User: The target is a STAS domain-containing protein from Uliginosibacterium.

Target sequence: MPVRRLKVCEALTIHHVHELAPELIAAACSGDTLKIDLSGVERIDSAGLQLLALLQREAGECQTRLEFENPSPAVTDLVGFYRLHSVLEGTAGQLRA

Starting antibody Fv, numbered sequentially along each chain: VH: QVQLVQSGAEVKKPGSSVKVSCKASGGTFSNYDISWVRQAPGQGLEWMGWIAPLLGTTNYAQKFQGRVIITADESSNTAYMELNSLKSEDTAVYYCAKGPDLGGQEVGYNYAFNFVIWGQGTMVTVSS VL: DIVLTQTPLSLPVSLGDQASISCRSSQSLVYSSGNTYLHWYLQKPGQSPKLLIYKVSNRFSGVPDRFSGSGSGTDFTLKISRVEAEDLGVYFCSQVSPSPPLTFGAGTKLELK

Predicted structure:
Amino acid sequence: MPVRRLKVCEALTIHHVHELAPELIAAACSGDTLKIDLSGVERIDSAGLQLLALLQREAGECQTRLEFENPSPAVTDLVGFYRLHSVLEGTAGQLRA
Amino acid sequence: QVQLVQSGAEVKKPGSSVKVSCKASGGTFSNYDISWVRQAPGQGLEWMGWIAPLLGTTNYAQKFQGRVIITADESSNTAYMELNSLKSEDTAVYYCAKGPDLGGQEVGYNYAFNFVIWGQGTMVTVSS
Amino acid sequence: DIVLTQTPLSLPVSLGDQASISCRSSQSLVYSSGNTYLHWYLQKPGQSPKLLIYKVSNRFSGVPDRFSGSGSGTDFTLKISRVEAEDLGVYFCSQVSPSPPLTFGAGTKLELK
């Protein structure tokens, strides 16, 4: 299986998600293995988490193996505050409420 | 600058419900999350819950689970807190509060619960 | 729930005094990230609370440098180097945890002797 790697730099916020989403969603629908490096994410908000949850859902629909790697402190803390650890663990496709 | 403006004071009978509104206006904001905090007369602050509209989630303090419903109308930038089955001990000032918007670097880090903006408070009195 | 214990509950001062307020947590507030989400608010009579210090030691915008926060783990302190009349009111510490609820200390009333 080919492995595709993408990195998100600096910001995953309401001001940036629309710019980032097309490439990330397309990669999540590839059916390959996708690894997204979150180590460079210094700013994140609810819109950013919404995009990450969407990517997990799309990956599940498209049979893509999606992994988020090296989440920054900003990502880790925010995921904890919203109790959304499943978004990072690759089971969000099964967590639709 | 962003402001949170709450609905006016209410007097309620035990067993009834109250719904307090909180409208965000007066600026550019990127953080739509709203918490509700109450303060009984002469007492400290008590967090009730929050709503994250973009994530479609709410979380309630265990004490209020089953009695509180927090909602938001994104089209009007208004959050609501409804408290049911009121008792006299629910007499309090109810505040809405929000964290910083992401645009200020040192303050804009995702501190969802460092409340930088508070509503003016809504006094709810529960008496027979 | 994480309990925050503030001492003293009442702190009488004269203007110009140094004031010190303690907040002790029932458990460590350090996240795996190394961050500590311990905040301080001031509520003046008849007003909503206002943020003073976030993440232990960072002064919020517009807060005078006579306010300083310190501490780690379970023990935190707010200091006012020279109390002014505008500083009178009730000070609350708060903590944020991954599992709600967010909790507040009971408050410390800073008041004139």
């Amino acid at each position: 299986m080919p492995v595709r790697r993408l990195k998100v730099c600096e910001a995953l916020t309401i001001h940036h998600v629309h710019e980032l989403a097309p490439e990330l969603i397309a990669a999540a629908c590839s059916g390959d293995t996708l690894k997204i490096d979150l180590s460079g994410v210094e700013r994140i908000d609810s819109a950013g988490l919404q995009l990450l949850a969407l990517l997990q859902r799309e990956a599940g629909e498209c049979q893509t193996r999606l992994e988020f790697e090296n989440p920054s402190p900003a990502v880790t803390d925010l995921v904890g505050f919203y109790r959304l650890h499943s978004v990072l663990e690759g089971t969000a496709g099964q967590l639709r409420a | 600058q962003v402001q949170l403006v709450q609905s006016g004071a209410e007097v309620k009978k035990p067993g009834s419900s109250v719904k307090v509104s909180c409208k965000a206006s007066g600026g550019t904001f990127s953080n739509y999350d709203i918490s509700w905090v109450r303060q009984a007369p002469g007492q400290g602050l008590e967090w009730m819950g929050w709503i994250a509209p973009l994530l479609g989630t709410t979380n309630y303090a265990q004490k209020f689970q089953g009695r509180v419903i927090i909602t938001a109308d994104e089209s009007s930038n208004t959050a609501y807190m409804e408290l049911n089955s009121l008792k006299s001990e629910d007499t309090a000032v109810y505040y809405c509060a929000k964290g910083p918007d992401l645009g200020g670097q040192e303050v804009g880090y995702n501190y969802a619960f460092n409340f930088v903006i508070w509503g003016q408070g809504t006094m709810v009195t529960v008496s027979s | 729930d994480i309990v925050l214990t503030q001492t003293p509950l009442s702190l009488p001062v004269s203007l110009g005094d140094q004031a010190s307020i303690s907040c002790r947590s029932s458990q460590s507030l350090v996240y795996s990230s190394g961050n500590t989400y311990l905040h301080w608010y001031l509520q003046k009579p008849g007003q909503s609370p206002k943020l003073l210090i976030y993440k232990v030691s960072n002064r919020f915008s517009g807060v005078p440098d006579r306010f300083s926060g310190s501490g780690s783990g379970t023990d935190f302190t707010l200091k006012i180097s020279r109390v002014e009349a505008e500083d009178l009111g009730v000070y609350f510490c708060s903590q944020v945890s991954p599992s709600p609820p967010l909790t507040f200390g009971a408050g410390t009333k800073l008041e004139l002797k």

The structures and binding effects here are model predictions, so experiments might show something different.

How does the first trial, heavy-chain Y32H with L55T, turn out?

Reply: The pair is disfavored by the calculation, so the starting sequence remains the working design. Heavy-chain L55 in CDR-H2 nestles against target S46, L49, Q50, Y82 and L84, while heavy-chain Y32 in CDR-H1 has no consistent contact. The variant cannot be placed reliably on the target, leaving its contacts unknown. A shorter, more polar threonine may fill that largely hydrophobic patch poorly.

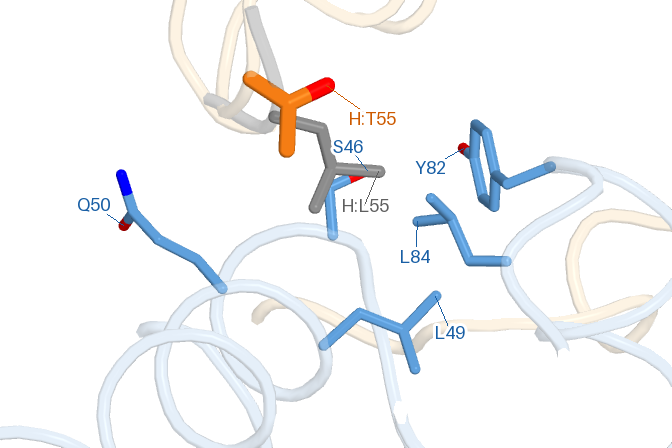
Heavy-chain L55T is overlaid on the earlier pose near target S46, L49, Q50, Y82 and L84, with the old side chain gray, the new one orange and target residues blue. Throughout, dashed lines are the polar contacts of just the one model drawn; only those that persist from model to model count as bonds in the text.

User: What about heavy-chain Y32R with L55V?

Reply: This is also disfavored, and no dependable pose emerges. Valine keeps the hydrophobic character of heavy-chain L55 but has less reach, which suggests that length matters here. The arginine could also be responsible.

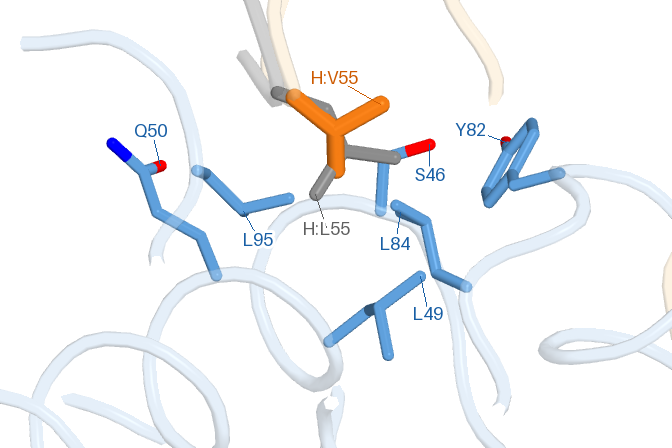
Heavy-chain L55V is shown with target S46, L49, Q50, Y82 and L84.

User: And heavy-chain L55Y with Y109H?

Reply: The calculation disfavors them. Heavy-chain Y109 in CDR-H3 rests against target R43, so two contacting residues change, and the resulting pose is uncertain. Tyrosine may be too bulky for the leucine's site, or histidine may cover the arginine less well.

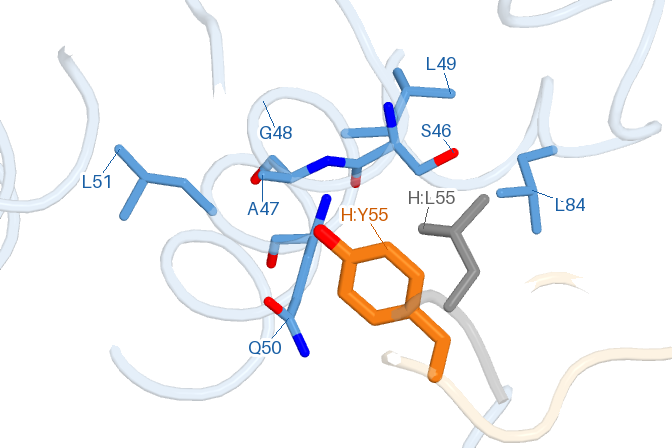
Heavy-chain L55Y is overlaid on the earlier pose near target S46, L49, Q50 and L84.

User: How does heavy-chain L55T fare alongside light-chain S33V?

Reply: It is disfavored, and the working design is unchanged. Light-chain S33 in CDR-L1 touches target P73 and hydrogen-bonds to target D77. There is no trustworthy new pose, but valine has no hydroxyl for that bond. Every trial so far replaces heavy-chain L55, making its loss a plausible common cause.

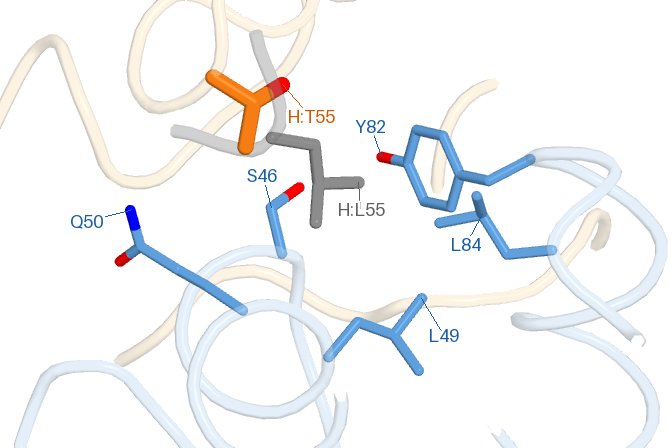
Heavy-chain L55T is superimposed on the earlier pose beside target S46, L49, Q50, Y82 and L84.

User: What happens with light-chain V96T and S99D?

Reply: They are favored by the calculation, and both CDR-L3 substitutions enter the working design. Light-chain V96 lies against target F81, which threonine only grazes, and neither serine nor aspartate holds a steady contact at light-chain position 99 in this comparison. Meanwhile, target D77 trades a hydrogen bond from light-chain N35 for one from light-chain S32. These contacts do not clearly explain the gain.

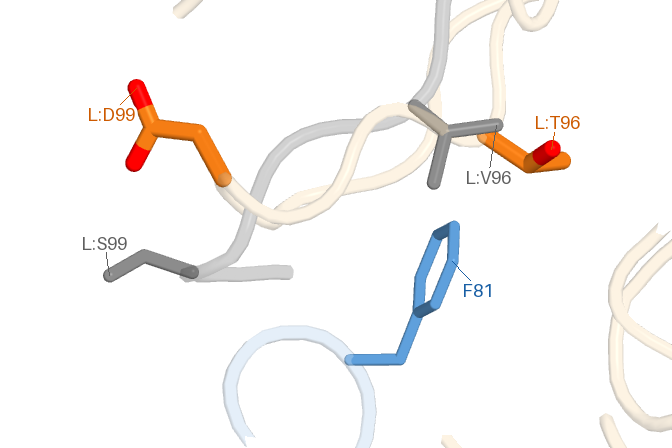
Light-chain V96T and S99D are shown with target F81.

User: What do heavy-chain A112L and light-chain S33F do?

Reply: They are strongly disfavored against the new working design, with no reliable placement. Heavy-chain A112 in CDR-H3 just brushes target Y82, and there may be no room for leucine. Phenylalanine adds bulk near target P73 and cannot supply the serine's hydrogen bond to target D77.

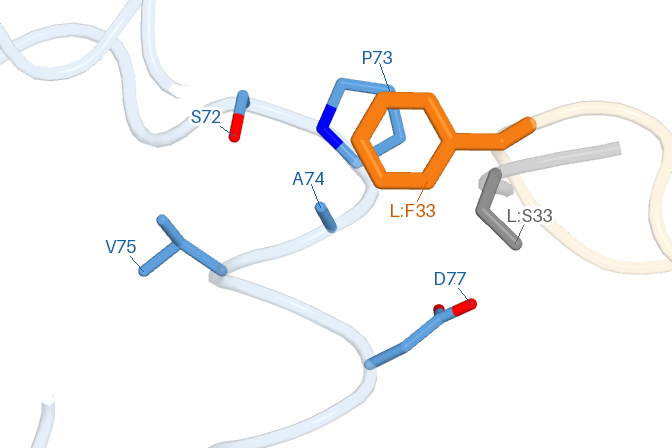
Light-chain S33F is overlaid on the earlier pose near target P73, A74 and D77.

User: How about heavy-chain L54Y with light-chain S33R?

Reply: The calculation disfavors this by a wide margin and leaves the pose unresolved. Heavy-chain L54 in CDR-H2 only skims target Q50 in the working design. Arginine might seem a match for acidic target D77, but it may be too long to substitute for serine. The larger ring on the heavy chain could contribute too.

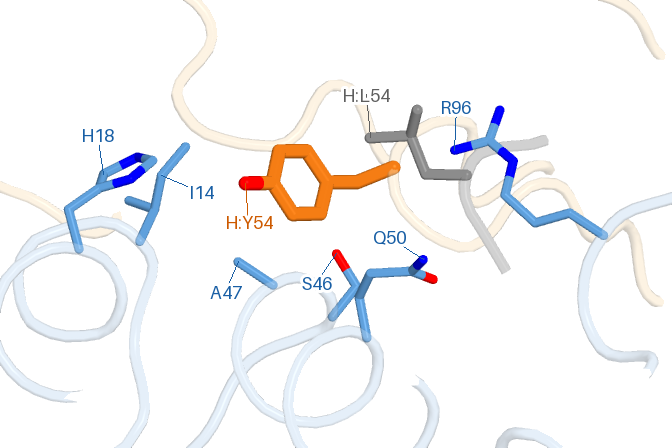
Heavy-chain L54Y is shown with target I14, S46, A47 and Q50.

User: And heavy-chain L54T with light-chain Y37F?

Reply: This pair is heavily disfavored. Light-chain Y37 in CDR-L1 lies against target D77 and F81 and hydrogen-bonds to the aspartate. Phenylalanine keeps the ring but lacks the bonding hydroxyl, while threonine reduces the hydrophobic surface near target Q50. Either could matter, and the new pose is too uncertain to say which.

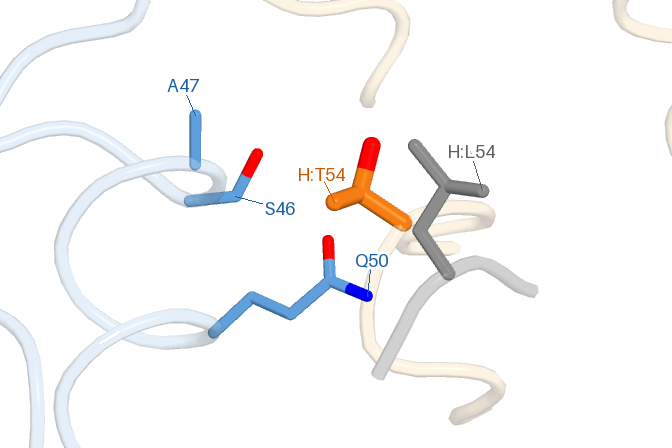
Heavy-chain L54T appears beside target S46, A47 and Q50.

User: What comes of heavy-chain Y111R with light-chain S33G?

Reply: They are strongly disfavored, and the variant finds no convincing pose. Heavy-chain Y111 in CDR-H3 sits against target D45, where arginine offers an opposite charge but gives up the aromatic ring. Glycine removes the light-chain hydroxyl that bonds to target D77 and may also loosen the loop.

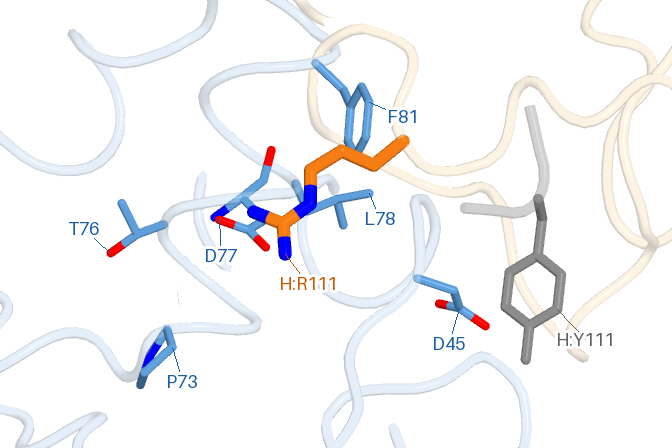
Heavy-chain Y111R is overlaid on the earlier pose near target D45, D77, L78 and F81.

User: What about heavy-chain A52R with light-chain S33T?

Reply: The calculation sharply disfavors them, and the new contacts cannot be determined. Heavy-chain A52 in CDR-H2 fits against target Y82, where a long, charged arginine probably crowds the interface. Threonine retains a hydroxyl for target D77, but this pairing cannot show whether its extra methyl is tolerated.

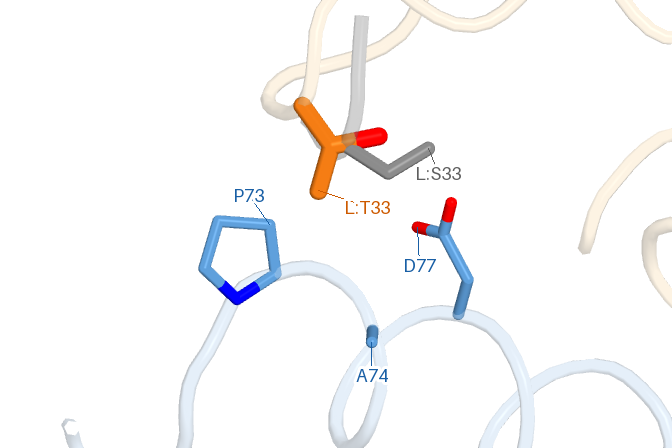
Light-chain S33T is superimposed on the earlier pose beside target P73, A74 and D77.

User: How do heavy-chain L54H and light-chain S32K fare?

Reply: They are disfavored by a large margin and yield no dependable pose. Light-chain S32 hydrogen-bonds to target D77, and lysine may overshoot that partner despite its complementary charge. Histidine also puts a polar ring where leucine grazes target Q50, so the cause remains ambiguous.

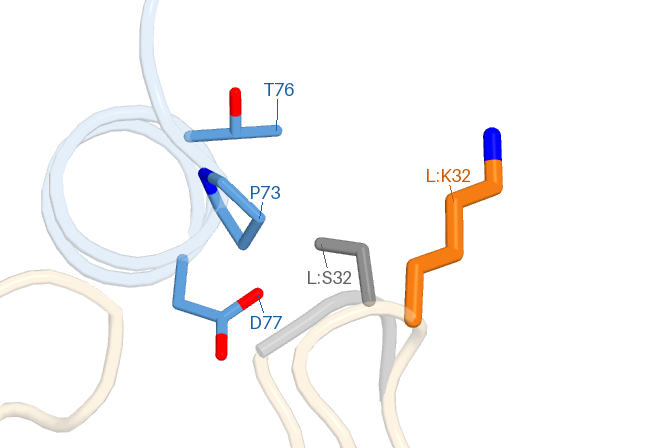
Light-chain S32K is overlaid on the earlier pose near target P73, T76 and D77.

User: What happens with heavy-chain G103D and light-chain P100S?

Reply: The calculation favors them, and both are carried forward. Heavy-chain G103 in CDR-H3 lightly touches target I14, H15 and D45, and aspartate brushes only the first two. In light-chain CDR-L3, serine keeps proline's backbone hydrogen bond to target R83 but loses its packing there.

Elsewhere, heavy-chain L54 settles against target A47 and Q50, and heavy-chain A112 meets target F81, while heavy-chain T57 leaves target L84. The gain may come from this wider adjustment, though neither substitution can be credited alone.

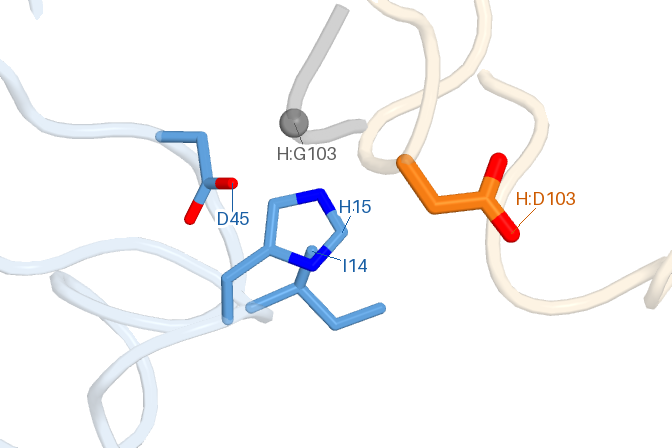
Heavy-chain G103D is shown with target I14, H15 and D45.

User: And heavy-chain L55R with light-chain S33D?

Reply: These are strongly disfavored, so the working design stays as it is. No reliable pose is available, but both look chemically mismatched. Arginine brings charge into the leucine's site among target L49, Y82 and L84, and aspartate replaces a hydrogen-bond donor with a negative charge beside target D77.

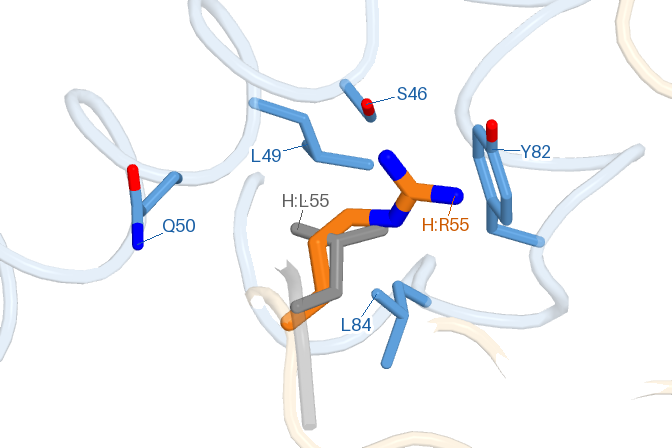
Heavy-chain L55R is overlaid on the earlier pose near target S46, L49, Q50, Y82 and L84.

User: What do heavy-chain D103Q and light-chain D99Y do?

Reply: They are heavily disfavored by the calculation. In the working design, light-chain D99 now lies against target G80 and H85, with a backbone-to-backbone hydrogen bond to the first and a hydrogen bond to the second. Tyrosine retains only the packing against target H85.

Heavy-chain Q103 gains packing with target I14 and a hydrogen bond to target Q50, and heavy-chain L102 and G104 add contacts too. However, heavy-chain L54, L55 and N59 lose their packing against target A47, Q50 and R83, respectively. The losses apparently outweigh the additions, so new contacts need not mean a better design.

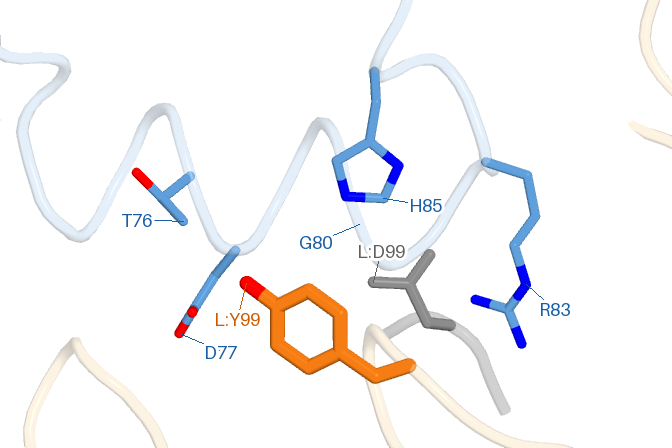
Light-chain D99Y is shown with target G80, R83 and H85.

User: How about heavy-chain L54M with G104D?

Reply: This pair is favored and joins the working design. Methionine preserves leucine's contacts with target S46, A47 and Q50, including the backbone hydrogen bond to the glutamine. Heavy-chain G104 in CDR-H3 grazes target H15, whereas aspartate has no consistent partner, and heavy-chain A112 loses its packing with target F81. Flexible methionine may fit more comfortably, but the contacts leave the improvement unexplained.

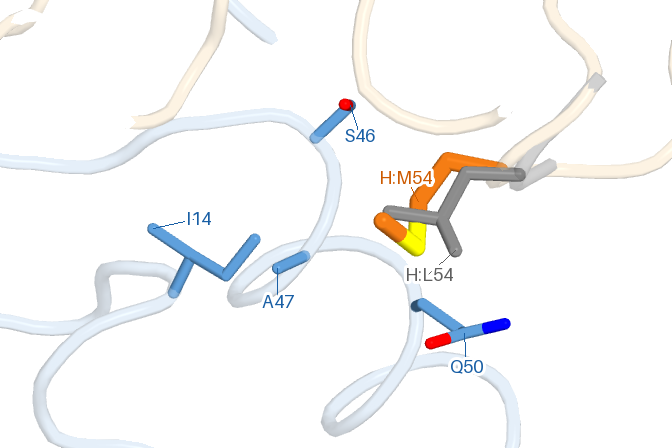
Heavy-chain L54M appears beside target I14, S46, A47 and Q50.

User: What comes of heavy-chain Q105P with light-chain V30L?

Reply: The calculation is essentially indifferent, and neither is kept. Heavy-chain Q105 in CDR-H3 has only a glancing contact with target H15, which proline loses. Light-chain position 30 in CDR-L1 has no steady contact with either side chain. Both positions seem peripheral to the interface.

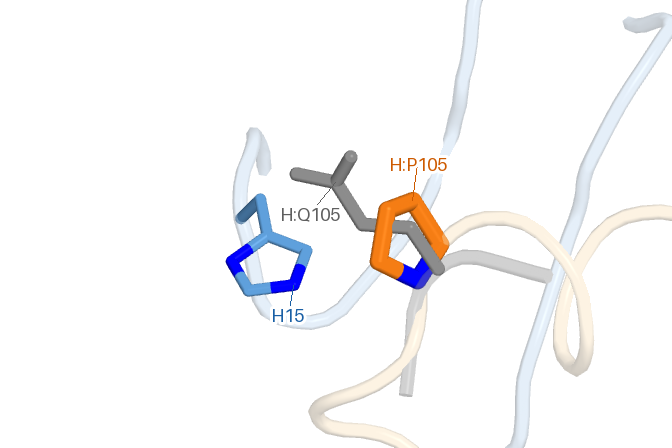
Heavy-chain Q105P is shown with target H15.

User: And heavy-chain M54F with L102K?

Reply: They are strongly disfavored and are not carried forward. Phenylalanine still lies against target S46, A47 and Q50, but the backbone hydrogen bond disappears. Heavy-chain L102 in CDR-H3 covers target I14 and D45, whereas lysine meets target S46 instead, with no predicted salt bridge to the aspartate. The lost bond, the lost hydrophobic contact or both may be responsible.

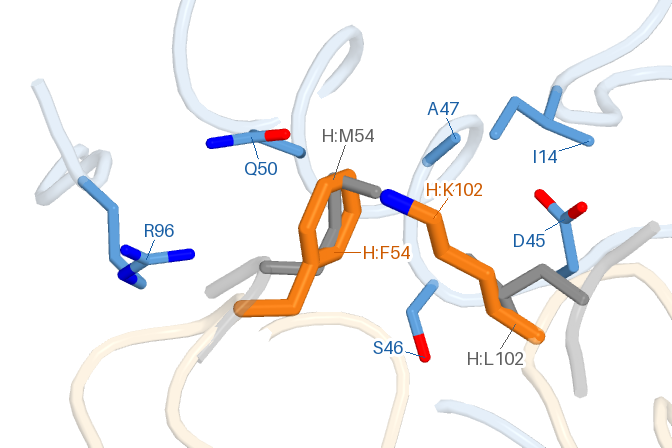
Heavy-chain M54F and L102K are shown with target I14, D45, S46, A47 and Q50.

User: Which design comes out best overall, and what does this target want from a binder?

Reply: The best design carries heavy-chain L54M, G103D and G104D with light-chain V96T, S99D and P100S. It is strongly favored over the start, and its predicted interface is moderately confident.

Its sequence is: VH: QVQLVQSGAEVKKPGSSVKVSCKASGGTFSNYDISWVRQAPGQGLEWMGWIAPMLGTTNYAQKFQGRVIITADESSNTAYMELNSLKSEDTAVYYCAKGPDLDDQEVGYNYAFNFVIWGQGTMVTVSS VL: DIVLTQTPLSLPVSLGDQASISCRSSQSLVYSSGNTYLHWYLQKPGQSPKLLIYKVSNRFSGVPDRFSGSGSGTDFTLKISRVEAEDLGVYFCSQTSPDSPLTFGAGTKLELK

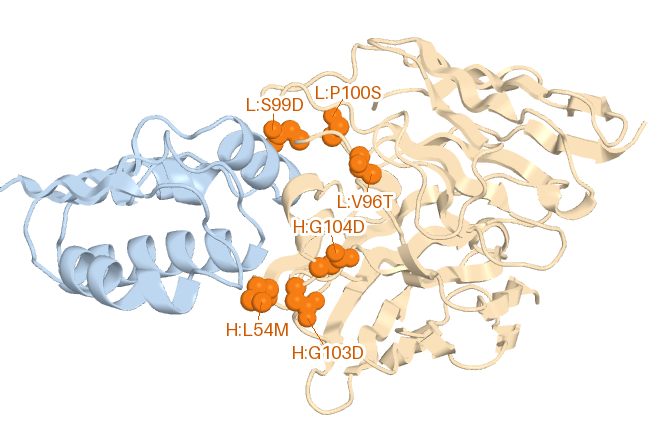
The final complex shows the target in pale blue and the binder in pale orange, with side chains that differ from the start as orange spheres.

The predictions favor hydrophobic cover over target L49, F81 and Y82. Heavy-chain W50, A52, L55 and F113 surround target Y82, and heavy-chain D33 hydrogen-bonds to it. Leucine appears best among the residues tried at heavy-chain position 55, with a small side chain at 52 and methionine or leucine at 54, beside target S46, A47 and Q50. Heavy-chain L102 extends the cover to target I14 and D45, while heavy-chain Y109 and Y111 meet target R43 and L78.

They also favor hydroxyl donors around target D77, supplied by light-chain S32, S33 and Y37. Nearby, light-chain P98 rests against target D77, G80 and F81, and light-chain D99 bonds to target G80 and H85. Heavy-chain N59 and the backbone of light-chain S100 hold target R83.

The predictions weigh against removing those hydroxyls, placing aromatic rings at heavy-chain position 54, or putting long positive side chains at packed positions, even beside an acidic target residue. All three favored pairs add an aspartate where contact is initially faint or absent, hinting that the interface edges accept negative charge. Because every trial changes two residues, each of these single-position preferences remains an inference.